Substitutions in an antibody Fv against a cupin type-2 domain-containing protein

The target is a cupin type-2 domain-containing protein from Alphaproteobacteria: MIGIAEIAPNVSIGRHTHPGPESGYLIEGGFELLIDGEAPRMLKAGDSYKVPPRTVHDAKTGPEGAKVIATYVVEKGQPIASPAK

The starting Fv, with heavy (H:) and light (L:) chains each numbered sequentially, is: VH: DVQLQESGPSLVKPSQTLSLTCSVTGDSITNGGWSWIRKFPGNRLEYMGYVLLNGVTIYNPSLKSRISITRDTSKNQYYLDLNSVTTEDTATYYCANETGEYWGQGTLVTVSA VL: DIVLTQSPATLSVTPGNSVSLSCRASQSVGDLLHWYQQKSHESPRLLIKYVSTRVSGIPSRFSGSGSGTDFTLSINSVETEDFGMYFCQQDELLPGTFGGGTKLEIK

Computed backbone of the complex, before any changes:
């Protein structure tokens, strides 16, 4: 799956997982990427990132929000994203 | 059982904003993504977009930023706002979950002067 | 954009006969191709997901096949309840697109 995800300004998208790996490339804006077990990363337009399968992560946007080309490897019968603690 | 129900006006004037609500029961809207789809006269279906996470949406590019899909987890509802409507936006509007397993009954919205 | 072209646009069939409905994608969608049925005055109903996986409760006379760009929905021994519209849908390129539909009608 591939799409252009738009993320509202000044939000935490919430802690969640994907069944497969996520790859992203920031087109516009930026966010703080919070992957469990890794140091936080501040991302801006032109940056890319990966999230391993079933890894809890969050993203927090600033005033400009973000626009991301995101690729998800899906698992049949599972949603793209699931909430996590 | 998961159930979805669309609500909102059945008639909207050109240039106004079309606003619809989808009420979800039997599951939390935090579980997976939730979409809006419309069916035009002549049986053409169009995926309008969906909300995946808090503040995270994927929109049909053909809607040219006229569209906004938002959610309210405390009410277990999500919403469609479509700005600057024309008669070409006359359609039956459906809410559905991400996988297409659960659909609302649909609501006919007519855009007419 | 990924364009899904369904053929034929209308298919007239006598109940008891078998039919095949075609869906062709303008570029590969892998196995992210799904089939919906919509009868008059009803919401779309998911029949087949991921090319060939029948949704629970869908009769075994419905089956799907294909890969990449060429896909087929088959209905063995069409019943009167099967008449209506059939749509393919892809979600490889999000938010996804629907084909133009095939109308299955009584001959």
């Amino acid at each position: 799956m591939i799409g252009i995800a738009e993320i509202a300004p000044n939000v935490s998208i919430g802690r969640h997982t994907h069944p497969g790996p996520e790859s992203g490339y920031l087109i516009e804006g930026g966010f703080e990427l919070l992957i469990d077990g890794e140091a936080p990363r501040m991302l801006k337009a032109g940056d890319s990132y990966k999230v391993p399968p079933r890894t809890v992560h969050d993203a927090k946007t600033g005033p400009e929000g973000a626009k991301v080309i995101a690729t998800y490897v899906v698992e049949k019968g599972q949603p793209i994203a699931s909430p996590a603690k | 059982d998961v159930q979805l129900q669309e609500s909102g006006p059945s008639l909207v004037k050109p240039s106004q904003t079309l606003s619809l609500t989808c009420s979800v029961t039997g599951d939390s809207i935090t579980n997976g993504g939730w979409s809006w789809i419309r069916k035009f006269p002549g049986n053409r279906l169009e995926y309008m977009g969906y909300v995946l996470l808090n503040g995270v949406t994927i929109y049909n590019p053909s809607l040219k930023s006229r569209i906004s899909i938002t959610r309210d987890t405390s009410k277990n509802q999500y919403y469609l706002d479509l700005n600057s409507v024309t008669t070409e936006d006359t359609a039956t509007y459906y809410c559905a979950n991400e996988t297409g397993e659960y659909w609302g009954q649909g609501t006919l919205v007519t855009v007419s002067a | 954009d990924i364009v899904l072209t369904q053929s034929p646009a209308t298919l007239s069939v006598t109940p008891g006969n078998s039919v095949s409905l075609s869906c062709r994608a303008s570029q590969s969608v892998g196995d992210l191709l799904h089939w919906y049925q919509q009868k008059s005055h009803e919401s779309p109903r998911l029949l087949i997901k991921y090319v060939s996986t029948r949704v629970s409760g869908i009769p075994s006379r419905f089956s799907g096949s294909g890969s990449g760009t060429d896909f087929t929905l088959s209905i063995n021994s069409v019943e009167t309840e099967d008449f209506g519209m059939y749509f393919c849908q892809q979600d490889e390129l999000l938010p996804g697109t629907f084909g133009g539909g095939t109308k299955l009608e009584i001959k």

Every structure here is predicted, and every verdict on binding is computed from those structures rather than measured.

Imagine a design that differs from the starting Fv, our first reference, only by L:L93I. How would its affinity compare? Predicted affinity is roughly unchanged. In CDR-L3, leucine and isoleucine both pack against target I2 (target residues carry no prefix). They are equally large and hydrophobic, and the different branching seems to matter little. The reference stays.

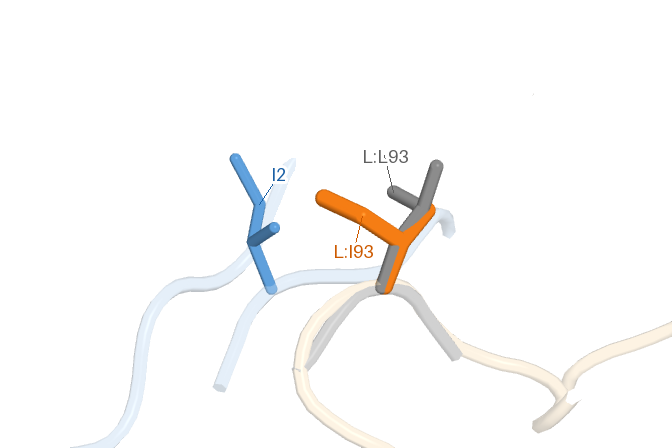
L:L93I beside target I2, with the old side chain gray, the new one orange and the target blue. These views use one predicted model apiece and draw its polar contacts as dashes; some don't hold up in repeat predictions, and the text doesn't count them.

Is H:G55W expected to enhance or reduce affinity? It is expected to reduce it. This CDR-H2 glycine forms a backbone hydrogen bond with target A8. Tryptophan keeps the bond and adds packing on A8 and V11, but H:L53 leaves I13 and H:N54 loses its bond to the S12 backbone. The bulky ring probably unsettles its neighbours, and glycine is retained.

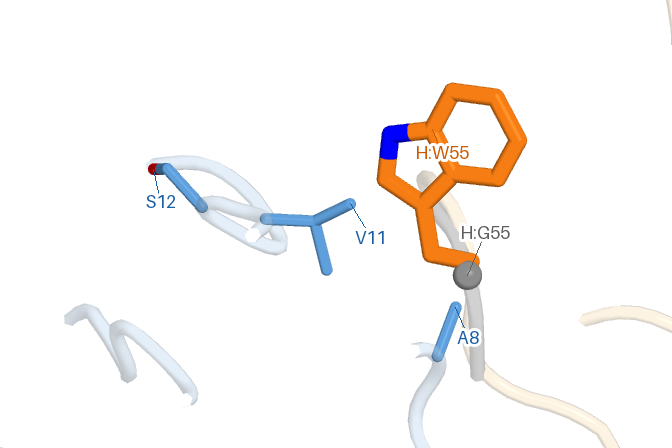
H:G55W with target A8, V11 and S12.

Is the H:E98P + L:E92R design a stronger binder than the reference? No, it is predicted to be far weaker. In the reference, H:E98 of CDR-H3 packs on P79 and I80 and hydrogen-bonds to the I80 backbone, while L:E92 of CDR-L3 pairs backbone to backbone with I2. The new design cannot be placed reliably on the target. Proline removes hydrogen-bonding groups and arginine reverses a charge, so either could be responsible. Neither is kept.

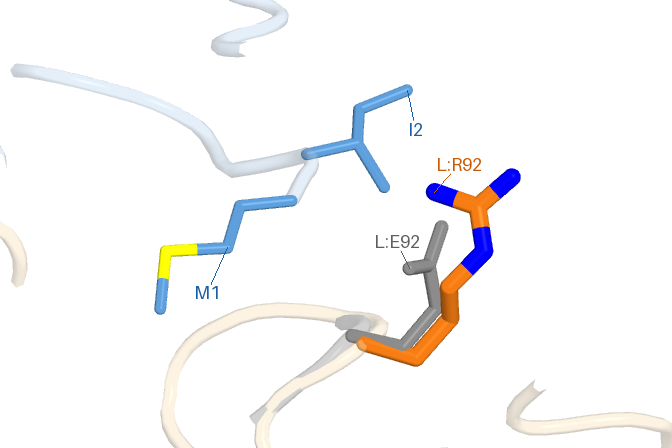
L:E92R near target M1 and I2, with the variant overlaid on the earlier pose.

Suppose the only change is H:T99L. How does affinity compare? It is predicted to be higher. The CDR-H3 threonine has no consistent contact with the target, whereas leucine packs against Q78. Its longer, nonpolar side chain plausibly reaches a loop surface that threonine leaves uncovered. This design becomes the reference.

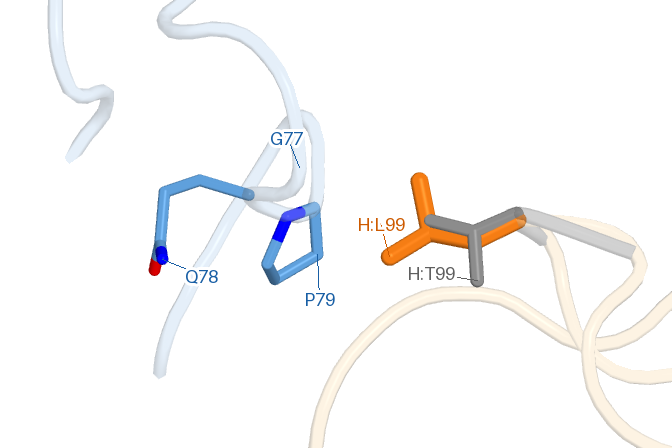
H:T99L with target G77, Q78 and P79.

Should H:G32T + L:L93V enhance or reduce affinity? A large reduction is expected. H:G32 in CDR-H1 grazes P79 and A81, and threonine grazes only P79. Valine at L:93 still packs on I2. The larger change is in CDR-H2, where H:L53 trades I13 and H16 for S82 and P83, and H:N54 loses its bond to S12. A side chain at H:32 may nudge that loop, though the pair does not isolate the cause. The reference stands.

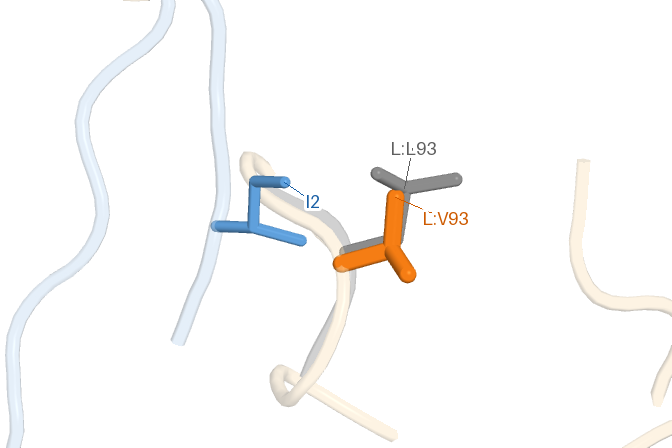
L:L93V beside target I2.

Does L:Y50R + L:D91S make a stronger binder? No, the prediction is a much weaker one. L:Y50 in CDR-L2 lies against K76 and hydrogen-bonds to the G77 backbone, and L:D91 in CDR-L3 packs on M1. With both replaced, no dependable binding geometry emerges. Adding a positive charge and removing a negative one may be unfavorable near a lysine. Both substitutions are dropped.

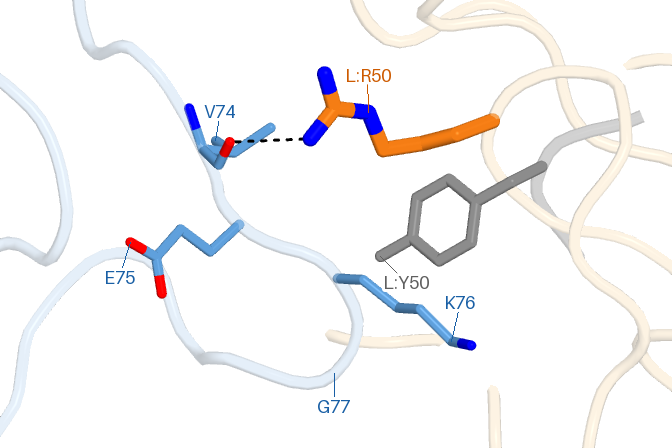
L:Y50R with target V74, E75, K76 and G77.

Imagine changing the reference only by H:I58F. What happens to affinity? The model predicts an increase. Isoleucine at this CDR-H2 position packs on I4 and A5, and phenylalanine extends that to G3 and Y72. A flat ring seems well suited to this strand surface, where glycine and alanine leave room. Elsewhere, H:T30 gains packing on P83, and H:G32 and H:T57 gain hydrogen bonds to the backbones of A81 and E6, although H:L99 loses Q78. The reference now carries H:I58F + H:T99L.

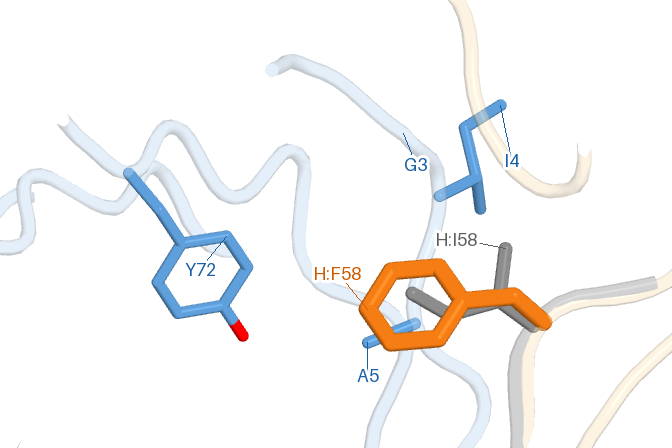
H:I58F with target G3, I4, A5 and Y72.

Is L:Y50D + L:L93I likely to be enhancing or reducing? It is expected to be strongly reducing. Aspartate still touches K76 but lacks the tyrosine's bond to G77, and isoleucine only brushes I2. The heavy chain also loses contacts with A81 and P83. Since L:L93I was neutral earlier, suspicion falls on L:Y50D, though that was a different background. The pair is set aside.

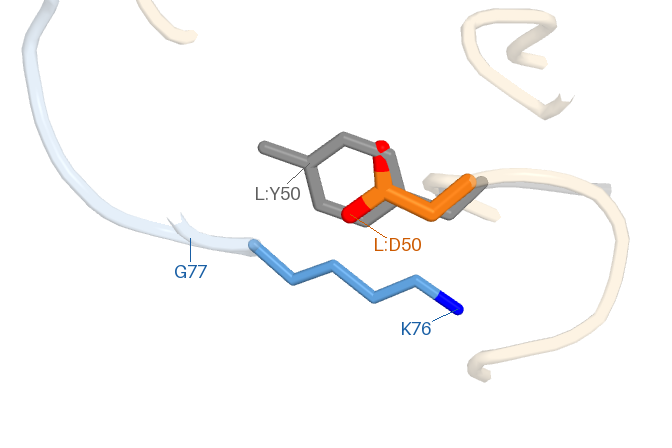
L:Y50D with target K76 and G77.

Is H:T30H + H:G55N a stronger binder than the reference? No, it is modelled as weaker. Histidine at H:30 in CDR-H1 packs on P83 just as threonine does. Asparagine at H:55, however, loses the backbone bond to A8 and only skims E6, I7 and A8. Together with the tryptophan result, this suggests that the loop prefers glycine's small size and flexibility, although a cost from histidine cannot be excluded. The reference is unchanged.

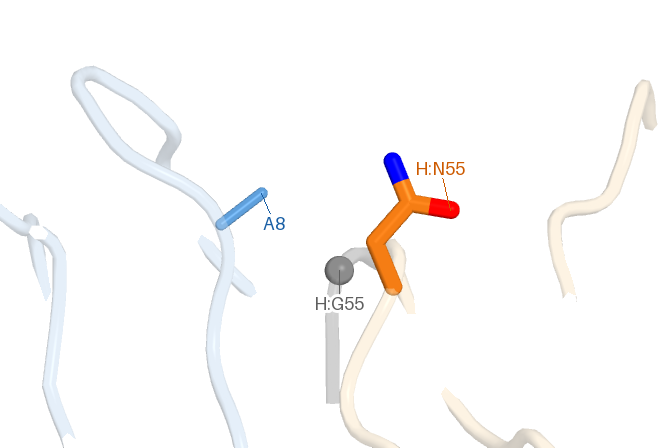
H:G55N beside target A8.

Consider a design with H:V56Y + L:L93Y. How would its affinity compare? Predicted affinity is far lower. H:V56 in CDR-H2 packs against I7 and I13, and L:L93 against I2. With tyrosines in both places, the model finds no convincing complex. Either ring may be too large for a site that suits an aliphatic side chain, and neither is carried forward.

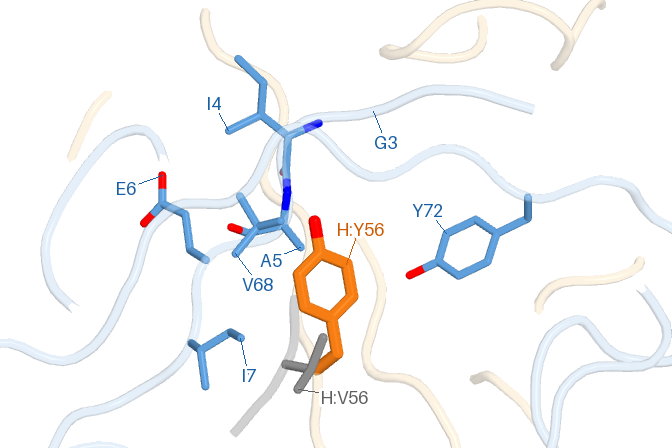
H:V56Y overlaid on the earlier pose, with target G3 through I7, V68 and Y72.

Is L:Y50D alone expected to enhance or reduce affinity? It is expected to reduce it sharply. Aspartate again keeps contact with K76 and loses the bond to G77. Across the interface, H:G32 and H:L52 lose A81, H:T30 loses P83, and H:L53 picks up S82 and P83. The target's C-terminal loop appears to sit differently. In this background, an opposite charge near K76 does not make up for the tyrosine, so the reference stays.

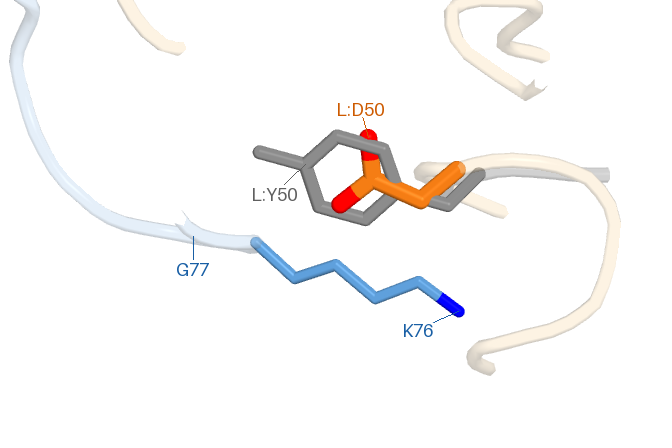
L:Y50D as a single substitution, with target K76 and G77.

Does L:L32K + L:E92W bind more strongly than the reference? No, predicted binding is much weaker. L:L32 in CDR-L1 lightly touches M1 and V74, and L:E92 makes its backbone bond with I2. The altered Fv has no well-defined position on the target. A charge beside hydrophobic residues or a bulky ring beside the first strand could each explain this. Neither substitution is adopted.

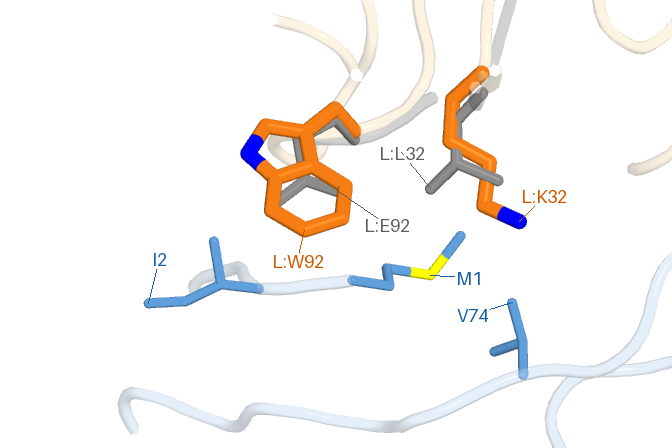
L:L32K + L:E92W with target M1, I2 and V74.

Imagine that H:L52I is the only difference. How does affinity compare? It is predicted to be comparable. Leucine in CDR-H2 packs on I80 and A81, and isoleucine on I80 alone. H:N54 gains a backbone bond with I13, while H:T30 and H:G32 lose their contacts with P83 and A81. The gains and losses seem to cancel, and the reference remains.

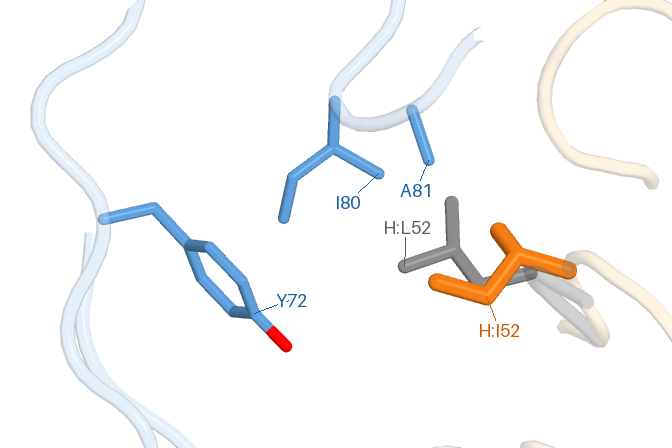
H:L52I with target Y72, I80 and A81.

Would H:L53I + H:F58L be enhancing or reducing? The expectation is a steep reduction. H:L53 in CDR-H2 packs on I13, H16 and A81, and H:F58 covers G3, I4, A5 and Y72. Though both replacements are hydrophobic, the predicted placement becomes unreliable. Losing the ring probably hurts, given the effect of H:I58F, and the altered branching at H:53 may add to the cost. The pair is discarded.

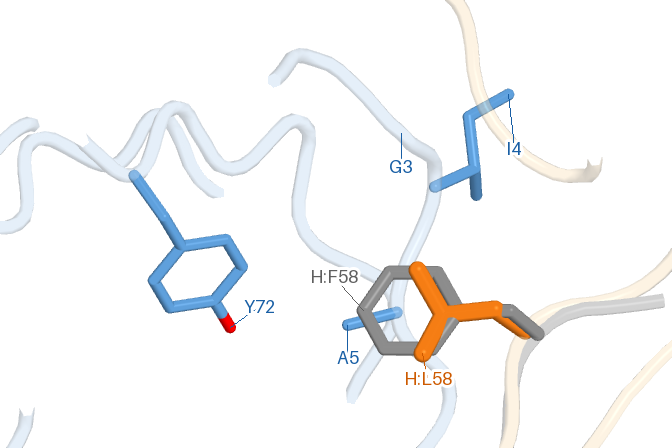
H:F58L with target G3, I4, A5 and Y72.

Is the H:T57R design a stronger binder? No, it is predicted to be far weaker. This CDR-H2 threonine pairs backbone to backbone with E6, and its side chain also bonds to the E6 backbone. Arginine keeps only the backbone pairing and forms no salt bridge with the glutamate. H:G32 and H:L52 also lose A81. The short hydroxyl side chain probably helps hold the loop in register, and threonine stays.

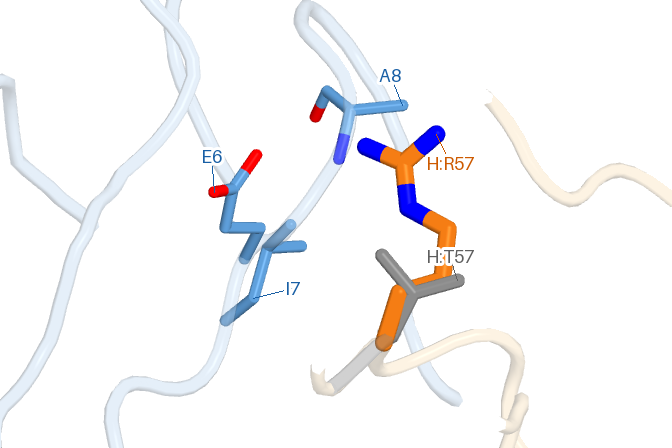
H:T57R with target E6, I7 and A8.

Suppose the reference changes only by H:L53M. How would affinity compare? It is computed to be much lower. Leucine links I13 and H16 to A81, whereas methionine abandons the first two and lies along A81, S82 and P83. Leucine's compact, branched shape apparently fits between these target loops better than a flexible chain does, so it is retained.

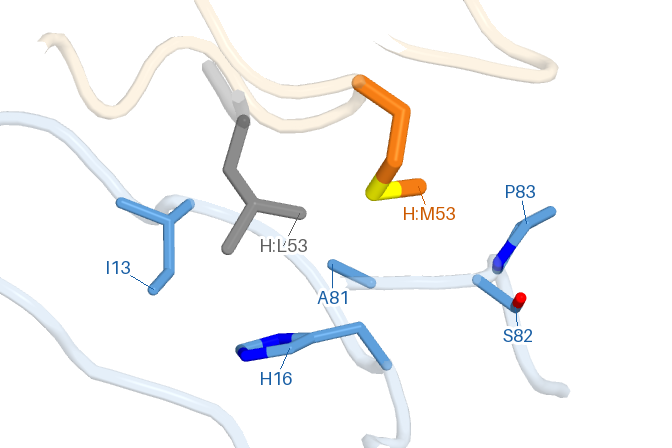
H:L53M with target I13, H16, A81, S82 and P83.

Is L:L93P expected to enhance or reduce affinity? It is expected to reduce it greatly. Leucine packs on I2, but with proline the model cannot settle on a binding mode. The neighbours L:E92 and L:L94 both form backbone bonds with I2, and a rigid proline between them likely distorts that pairing. The reference is kept.

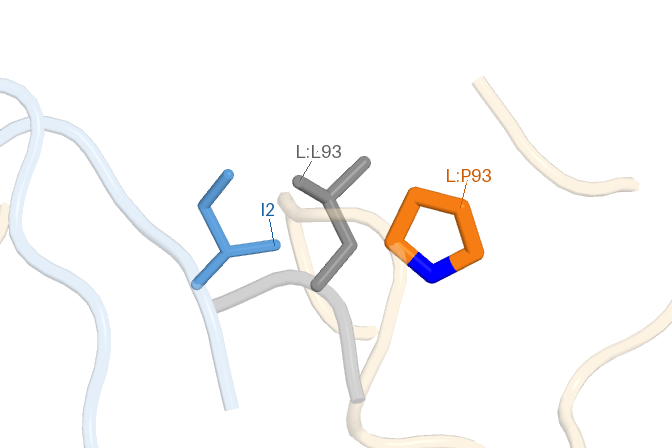
L:L93P near target I2, with the variant superimposed on the earlier pose.

Is H:L52I + L:Y50D a stronger binder than the reference? Yes, it is predicted to be stronger, although separately the first was neutral and the second very costly. As before, isoleucine keeps I80 but not A81, aspartate keeps K76 but not G77, and H:N54 gains a backbone bond with I13. This time H:L99 also regains Q78, while L:L94 loses Y72. The two substitutions may accommodate the target's C-terminal loop jointly, but the contacts do not fully explain the reversal. This design becomes the reference.

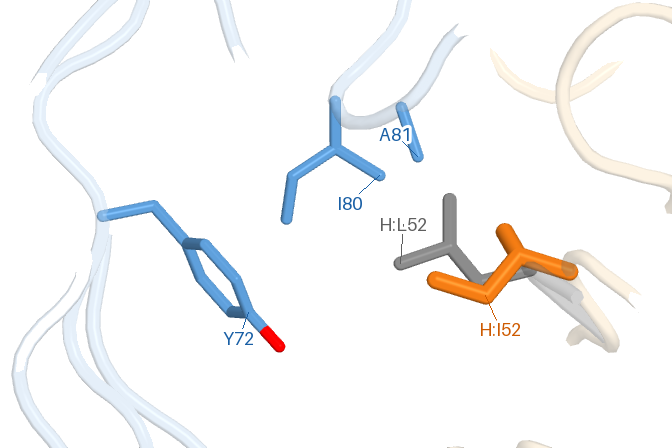
H:L52I with target Y72, I80 and A81.

The best design overall carries H:L52I + H:I58F + H:T99L + L:Y50D. Its interface is confidently modelled, and its predicted affinity is far above that of the starting Fv.

Its sequence is: VH: DVQLQESGPSLVKPSQTLSLTCSVTGDSITNGGWSWIRKFPGNRLEYMGYVILNGVTFYNPSLKSRISITRDTSKNQYYLDLNSVTTEDTATYYCANELGEYWGQGTLVTVSA VL: DIVLTQSPATLSVTPGNSVSLSCRASQSVGDLLHWYQQKSHESPRLLIKDVSTRVSGIPSRFSGSGSGTDFTLSINSVETEDFGMYFCQQDELLPGTFGGGTKLEIK

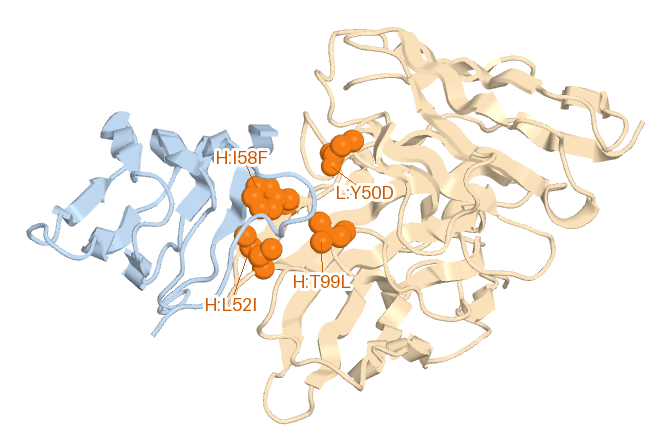
The final complex, with the target pale blue, the binder pale orange and the side chains that differ from the start as orange spheres.

What does this target want from a binder? The predictions favor backbone pairing along its N-terminal strand and the loop that follows: L:E92 and L:L94 with I2, H:T57 with E6, H:G55 with A8, and H:N54 with I13. Around these bonds they favor an aromatic ring at H:58 over G3 to A5 and Y72, leucine at H:53 against I13 and H16, threonine at H:57 and glycine at H:55. Aliphatic side chains suit H:56 and L:93. At the C-terminal loop, H:E98 holds P79 and I80, and leucine at H:99 reaches Q78. Beside K76, L:50 takes tyrosine, or aspartate when paired with isoleucine at H:52.

The predictions disfavor proline at L:93, tryptophan at H:55, arginine at H:57 and methionine at H:53. More generally, they warn against new contacts that displace CDR-H2 from I13, and against assuming that a substitution behaves the same alone as in combination.